Our target today is 5-carboxymethyl-2-hydroxymuconate Delta-isomerase from Pseudomonas aeruginosa.

Target sequence: MPHLVIEATANLRLETSPGELLEQANAALFASGQFGEADIKSRFVTLEAYRQGTAAVERAYLHACLSILDGRDAATRQALGESLCEVLAGAVAGGGEEGVQVSGGEEGVQV

Starting nanobody, numbered sequentially along the chain: EVQLVESGGGLVQAGGSLRLSCVASGITLSKSITAWYRQPPGNERDWVATIVRSLTLYADSVKGRFTVSRDNAKNTLYLQMNSLEPEDTATYYCWDNKEIIWGQGTLVTVSS

Backbone model:
């Protein structure tokens, strides 16, 4: 039950469309061998209000948060993070910063 | 044109070794996520191994026997397969995330 959220500041210029980015991200997660194909759910959110740092300079960023069930070791979680980092880095091609967080979620109830 | 071309497949006896190659053109493998998949006869394509940056991941069924590597100067992905078993019989495919593209495949047959 992996859930991926990619958040991007409204001023960020992407080299790929949000739909293409989500396609590449899902494919990378599937290529990790960790998830069933149909279980990978992702979405893209444009941030209307955002700020990076304290300097008077215009900045842009993009952040991905992957939520997964517990039970994976640290090496696997690192590989998932690096895979998403590679996808994000290809999408921004400069002009912004990207970050990836992989977190273990609670085993939970789906709505 | 983006293209992935696998080679190195063949017939090998159980316990033997093979090295598969995937030569890429039109993309730079060192700046993408690349993987090996395999499709056993009459079955769906299964994930085998992935390389991203300096990290490698393996399916449990091949850990310790298979090694994925990349030669960035030759833009080539490799799969070293040791201690082959009949269950490893499949067409092996190279895959790249940047263009979400597959190679044409190379057949590996492991006889008992």
């Amino acid at each position: 039950m992996p859930h991926l959220v990619i958040e991007a500041t409204a001023n960020l210029r992407l080299e790929t469309s949000p739909g293409e980015l989500l396609e590449q991200a899902n494919a990378a997660l599937f290529a990790s061998g960790q998830f069933g194909e149909a279980d990978i759910k992702s979405r893209f959110v444009t941030l209307e209000a955002y700020r990076q740092g304290t300097a008077a300079v215009e900045r842009a960023y993009l952040h991905a948060c992957l939520s997964i069930l517990d039970g994976r070791d640290a090496a696997t979680r690192q590989a998932l993070g690096e895979s998403l980092c590679e996808v994000l880095a290809g999408a921004v091609a400069g002009g912004g910063e990207e970050g990836v967080q992989v977190s273990g979620g609670e085993e939970g109830v789906q709505v | 044109e983006v293209q992935l071309v696998e080679s190195g497949g063949g017939l090998v006896q159980a316990g033997g070794s093979l090295r598969l190659s995937c030569v890429a053109s039109g993309i730079t493998l060192s700046k993408s996520i690349t993987a090996w998949y395999r499709q056993p006869p009459g079955n769906e394509r299964d994930w085998v191994a992935t390389i991203v940056r300096s990290l490698t991941l393996y399916a449990d069924s091949v850990k310790g026997r298979f090694t994925v590597s990349r030669d960035n100067a030759k833009n080539t992905l490799y799969l070293q397969m040791n201690s082959l078993e009949p269950e490893d019989t499949a067409t092996y495919y190279c895959w790249d995330n940047k263009e979400i593209i597959w190679g044409q495949g190379t057949l590996v047959t492991v006889s008992s």

Nobody has made or tested any of these binders: the structures are computed, and so is every effect on binding.

## Variant 1: V52I

We begin in CDR2 with one replacement, V52I. Predicted affinity falls, so the starting design stays the baseline. V52 makes only light contact with the target, near A79, E82, S83 and E86. I52 settles more firmly against A28, S83 and E86, but the whole pose shifts. The binder's I33 gives up S83 and E86 for A27 and A28, and its R53 loses the salt bridge to E82. That lost charge pairing probably outweighs the extra nonpolar contact from isoleucine.

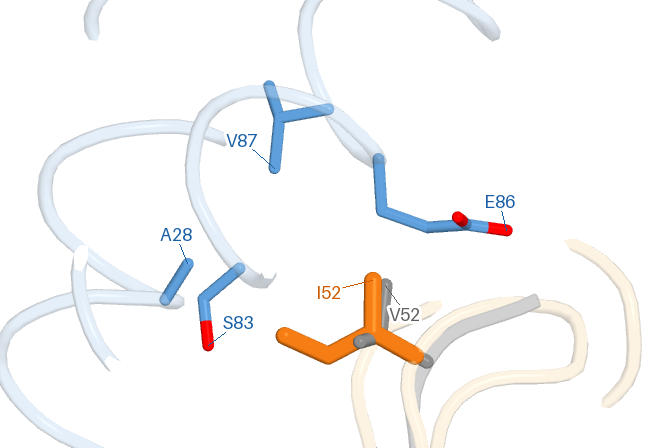
V52I, with the old side chain in gray, the new one in orange and target residues A28, S83, E86 and V87 in blue. These views use one predicted model apiece and draw its polar contacts as dashes; the discussion ignores those that don't recur across predictions.

## Variant 2: I33R and K98R

Now two replacements together, I33R in CDR1 and K98R in CDR3. The pair is predicted to be severely damaging, and the baseline stands. In the baseline, I33 rests against the target's S83 and E86, while the backbone of K98 hydrogen-bonds to Q24. With both arginines in place, the model no longer settles on a reliable binding pose, so there are no new contacts to read. A long, charged side chain may simply fit poorly where the compact, nonpolar I33 sat. The two changes came together, though, so neither can be blamed alone.

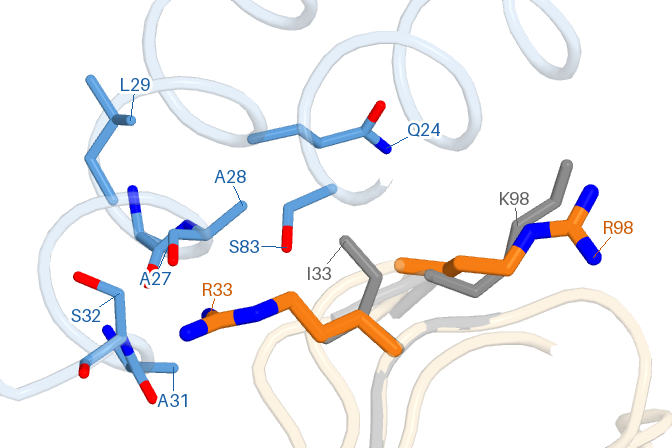
I33R and K98R, shown with target residues Q24, A27, A28, L29, A31, S32 and S83.

## Variant 3: L55R, L57G and K98S

Three replacements this time: L55R and L57G in CDR2, and K98S in CDR3. The set is strongly disfavored by the calculation, and we keep the baseline. Before the change, L55 lies against the target's Q78, A79 and E82, and L57 covers S32 and A79. K98 contributes its backbone hydrogen bond to Q24. Afterwards the predicted placement is unreliable. Replacing two leucines with a charged residue and a glycine likely strips away nonpolar contact, but the calculation doesn't separate the three effects.

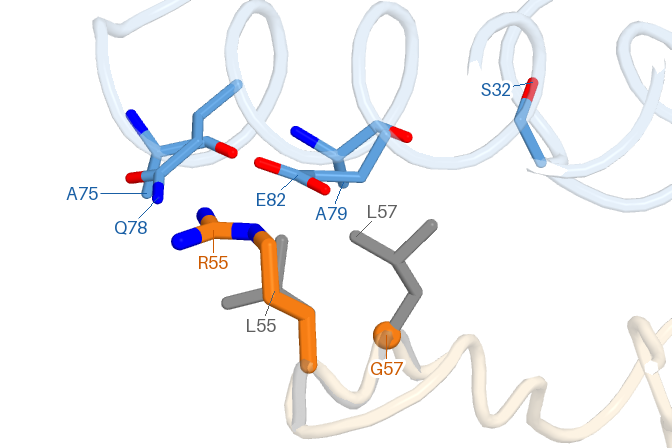
L55R and L57G, shown with target residues S32, A75, Q78, A79 and E82.

## Variant 4: L57G and I100Y

Here L57G returns, paired with I100Y in CDR3. Predicted binding is weaker, and the baseline is unchanged. G57 has no side chain to cover the target's S32 and A79, and only grazes A31. At the other site, I100 sits against E23 and Q24, whereas Y100 hydrogen-bonds to E23. The binder also adopts a different pose. The new polar contact apparently doesn't make up for what is lost, though the share of each replacement stays open.

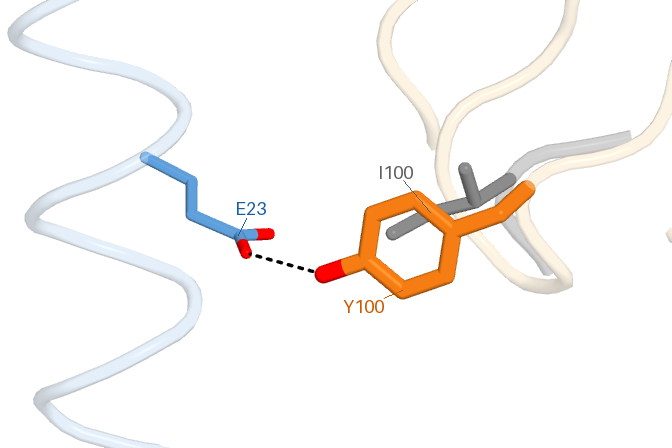
I100Y, shown with target residue E23.

## Variant 5: K31R and S54E

Next come K31R in CDR1 and S54E in CDR2. Predicted affinity rises, so both replacements carry forward into a new baseline. The contacts don't tell us why. K31 lies loosely near the target's E86, and R31 does the same, keeping the positive charge beside an acidic residue. Position 54 has no lasting contact with the target either before or after. The gain belongs to the pair, and its origin remains unexplained.

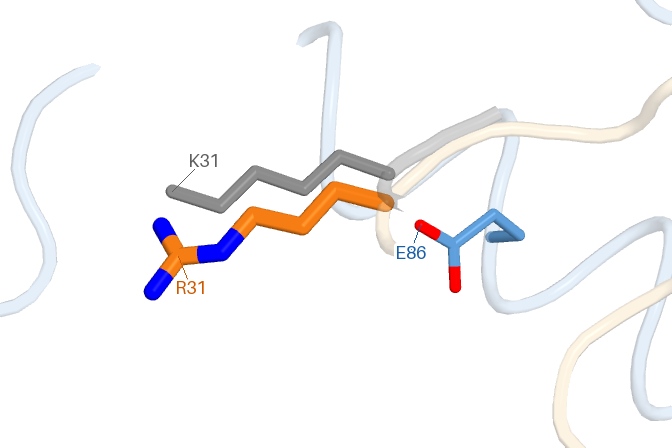
K31R, shown with target residue E86.

## Variant 6: R53I

A single replacement now, R53I in CDR2. It is predicted to be harmful, and the baseline holds. R53 forms salt bridges with two target glutamates, E82 and E86. I53 still rests against both, but it has no charge to offer them. Losing that electrostatic pairing is the likeliest reason for the drop: next to two acids, contact alone seems a poor substitute for a positive charge.

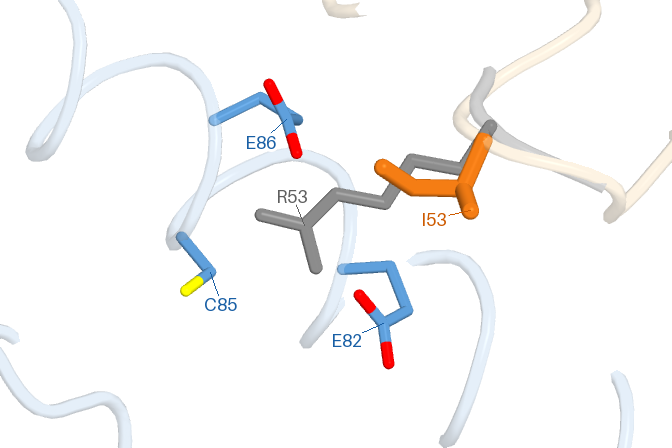
R53I, shown with target residues E82, C85 and E86.

## Variant 7: L55D

Staying in CDR2, we replace one residue, L55D. The calculation calls it harmless: predicted binding hardly moves, and the baseline remains as it was. L55 lies against the target's Q78, A79 and E82. D55 keeps touching Q78 and A79 and adds a hydrogen bond to Q78, but its negative charge now sits close to E82, which is also negative. The new bond may offset that repulsion, leaving little net change.

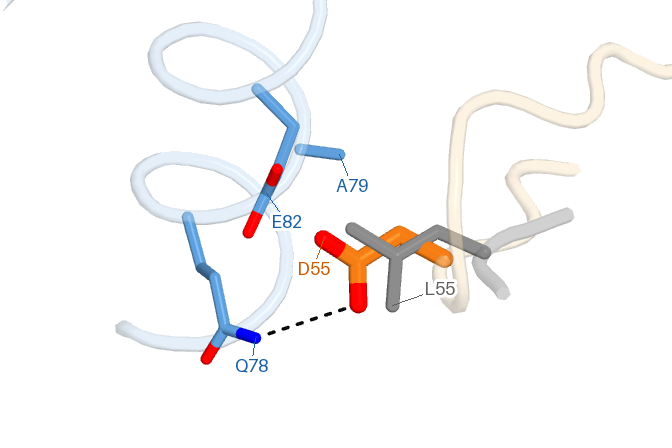
L55D, shown with target residues Q78, A79 and E82.

## Variant 8: R31K and T34M

Two CDR1 replacements follow, R31K and T34M. Together they are predicted to be tolerated, with no real change, and neither is carried forward. K31 hovers near the target's E86 just as R31 does, and its charge is the same. Position 34 doesn't reach the target with either side chain. With so little altered at the interface, a flat result is unsurprising.

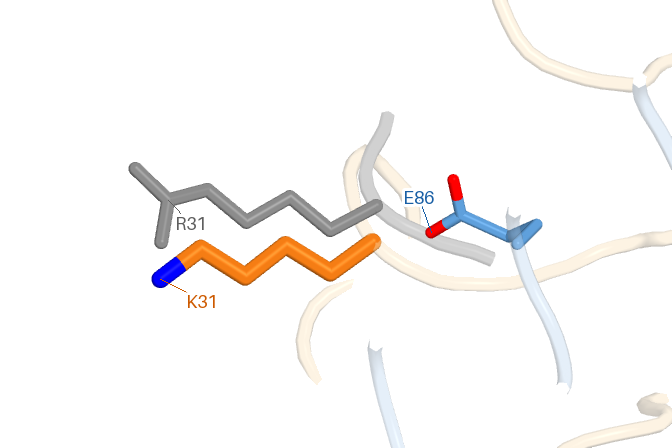
R31K, shown with target residue E86.

## Variant 9: S32G, T50S and W95Y

Three loops change at once: S32G in CDR1, T50S in CDR2 and W95Y in CDR3. Predicted affinity stays about level, so the baseline is kept. Position 32 remains a light contact near the target's E86. S50 preserves the hydrogen bond that T50 makes to the backbone of A31, as both residues carry a hydroxyl. W95 covers A27 and A31; Y95 covers F30 and A31, one aromatic ring replacing another. Elsewhere, the binder's W47 loses its contacts with A31, while I33 gains A28, A31 and S32 but gives up E86. These gains and losses may roughly cancel.

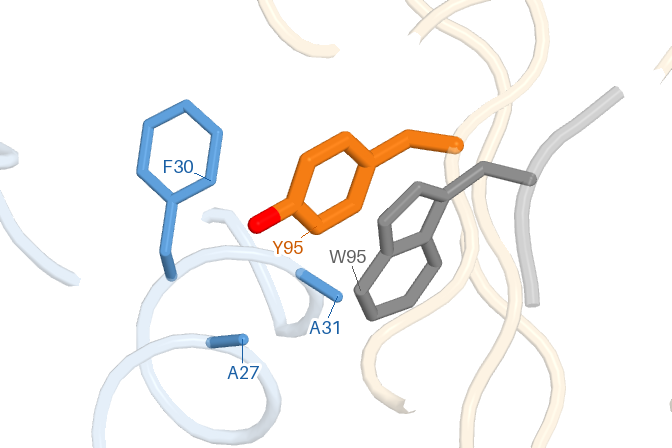
W95Y, shown with target residues A27, F30 and A31.

## Variant 10: N97S

One replacement in CDR3, N97S. Predicted binding is weaker, and we stay with the baseline. The side chain of N97 hydrogen-bonds to the backbone of the target's Q24 and also rests against that residue. S97 is smaller, makes no such bond, and has only a slight contact with Q24. The missing hydrogen bond is a plausible cause.

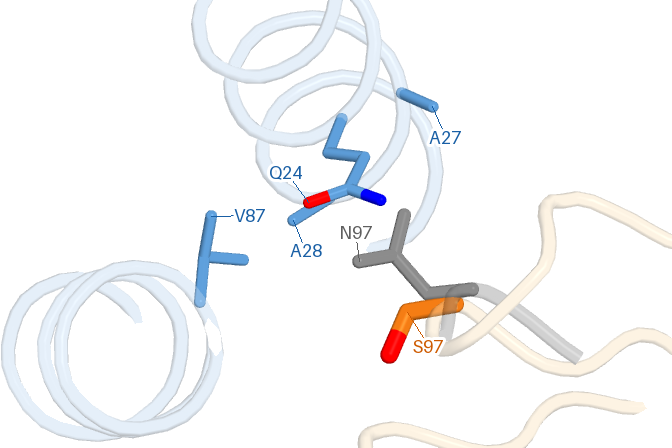
N97S, shown with target residues Q24, A27, A28 and V87.

## Variant 11: N97E and I100S

CDR3 again, with N97E and I100S together. The pair is predicted to be badly damaging, and the baseline survives. It starts from N97 bonded to the backbone of Q24 and I100 nestled against the target's E23 and Q24. After the change, no dependable pose emerges. Bringing a negative charge to a region that includes E23, while trimming a nonpolar side chain, could plausibly hurt on both counts. Which matters more, this variant can't say.

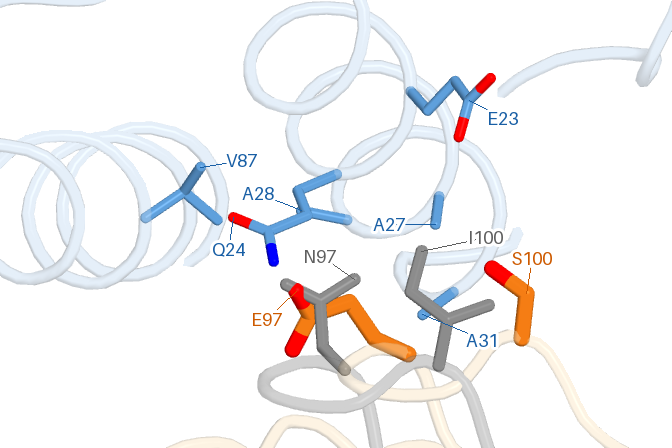
N97E and I100S, shown with target residues E23, Q24, A27, A28, A31 and V87.

## Variant 12: L29F, V52I and L55I

Three replacements: L29F in CDR1, with V52I and L55I in CDR2. The combination is favored by the calculation, and all three join the baseline. Position 29 has no lasting contact with the target. I52 now sits firmly against E82 and S83, where V52 made only light contact. I55 keeps A79 and E82 but releases Q78, and T50 gains contact with A31. The extra nonpolar surface at position 52 may help. V52I did poorly alone in the original background, so its value seems to depend on its surroundings.

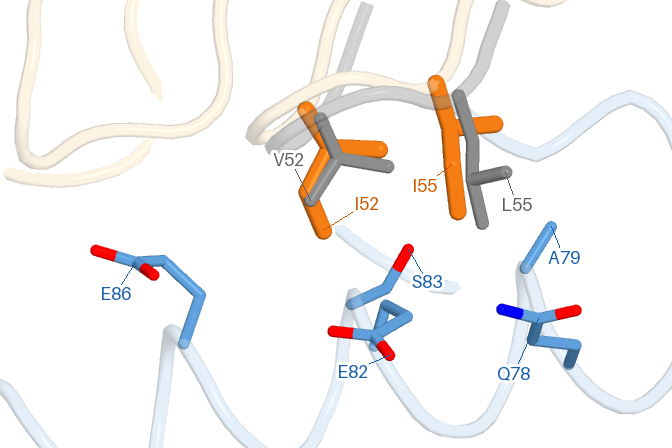
V52I and L55I, shown with target residues Q78, A79, E82, S83 and E86.

## Variant 13: R31Y and N97D

Now R31Y in CDR1 and N97D in CDR3. Predicted affinity falls sharply, and the baseline stays. Y31 remains near the target's E86 but brings no positive charge. D97 loses the hydrogen bond to the backbone of Q24 and only brushes A27 and A28. Other contacts go too: W47 with A31, I100 with Q24, and the salt bridge from R53 to E82. I52 and I55 gain a little, touching A79 and Q78 respectively. The lost polar and charged pairings fit the decline, but the two replacements can't be untangled.

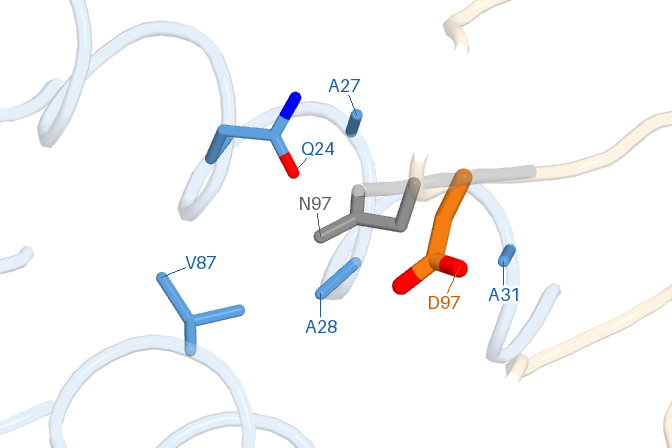
N97D, shown with target residues Q24, A27, A28, A31 and V87.

## Variant 14: L57F

A lone replacement in CDR2, L57F. It is predicted to be highly damaging, so L57 stays in the baseline. F57 keeps the target's S32 and A79 and even adds L80. Its neighbors in the binder pay for it: Y37 leaves F30, W47 leaves A31, and I52 leaves E82. The bulkier ring probably disturbs the contacts around it.

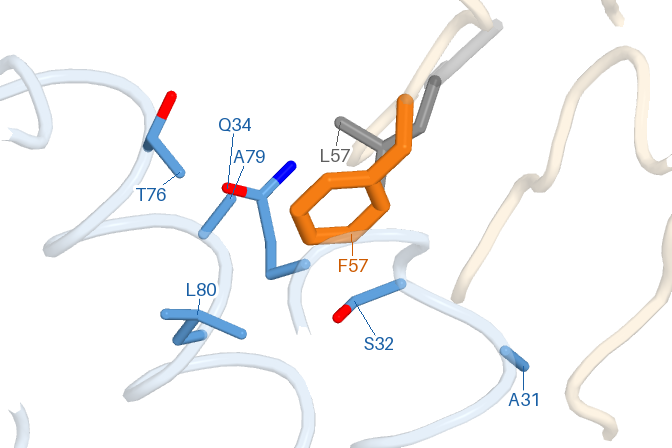
L57F, shown with target residues A31, S32, Q34, T76, A79 and L80.

## Variant 15: T34Q

Back to CDR1 for T34Q. This one is predicted to be advantageous, and Q34 enters the baseline. Neither T34 nor Q34 has a steady contact with the target, so the interface offers no explanation. An effect within the nanobody itself is possible, but nothing here shows one.

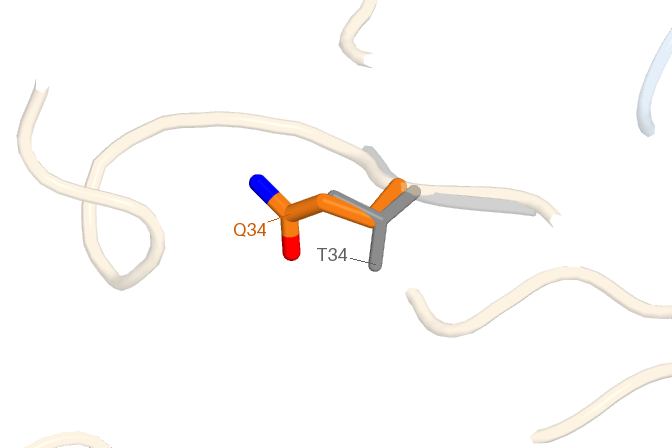
T34Q, with no target residue close enough to be drawn.

## Variant 16: R31K, I52V and N97S

The last variant combines R31K, I52V and N97S. Predicted binding is much weaker, and the baseline is retained. K31 keeps its loose position near the target's E86. V52 holds E82 but loses S83, and S97 again lacks the hydrogen bond to Q24. Y37 also leaves F30, and T50 leaves A31, although R53 gains contact with E82. The missing bond at 97 is a likely contributor, since N97S was also unfavorable alone.

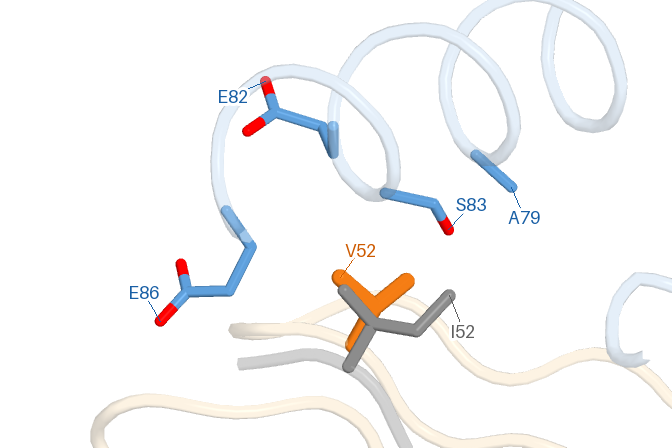
I52V, shown with target residues A79, E82, S83 and E86.

## The final design

The best design is therefore the one that took in T34Q. It carries L29F, K31R, T34Q, V52I, S54E and L55I, and its predicted affinity is far above that of the start.

Final nanobody: EVQLVESGGGLVQAGGSLRLSCVASGITFSRSIQAWYRQPPGNERDWVATIIREITLYADSVKGRFTVSRDNAKNTLYLQMNSLEPEDTATYYCWDNKEIIWGQGTLVTVSS

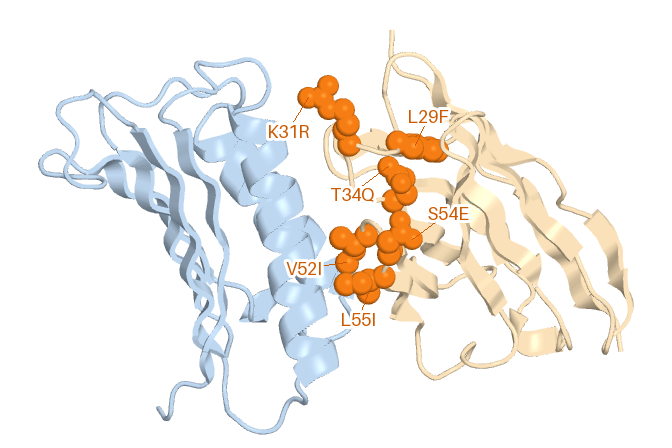
The whole final complex, with the target in pale blue, the binder in pale orange, and the side chains that differ from the start as orange spheres.

## What this target wants from a binder

The predictions favor a nanobody that meets a helical surface combining small nonpolar residues with acidic ones. Position 53 wants a positive charge for E82 and E86; isoleucine there is predicted to weaken binding. Position 97 wants asparagine, whose side chain bonds to the backbone of Q24. Serine is unfavorable, and aspartate and glutamate appeared only in variants that did much worse.

Position 57 favors leucine: phenylalanine is strongly disfavored, and glycine appeared only in losing combinations. Nonpolar residues also look sensible at 33 and 100, though their replacements were never tried alone. Position 52 accepts isoleucine in the final background, but not in the original one. Position 55 is more forgiving, with leucine, isoleucine and even aspartate all workable.

At 50, a small hydroxyl side chain keeps the bond to A31, and at 95 an aromatic ring suits A27, F30 and A31. W47 and Y37 add further aromatic contact, but were never varied. K98 bonds to Q24 through its backbone, so its side chain preference remains unclear.

Finally, the gains from T34Q and from the K31R and S54E pair have no visible cause at the interface. Positions away from the target deserve testing too. What to avoid is clearer: losing the charge at 53, losing the hydrogen bond at 97, or crowding position 57.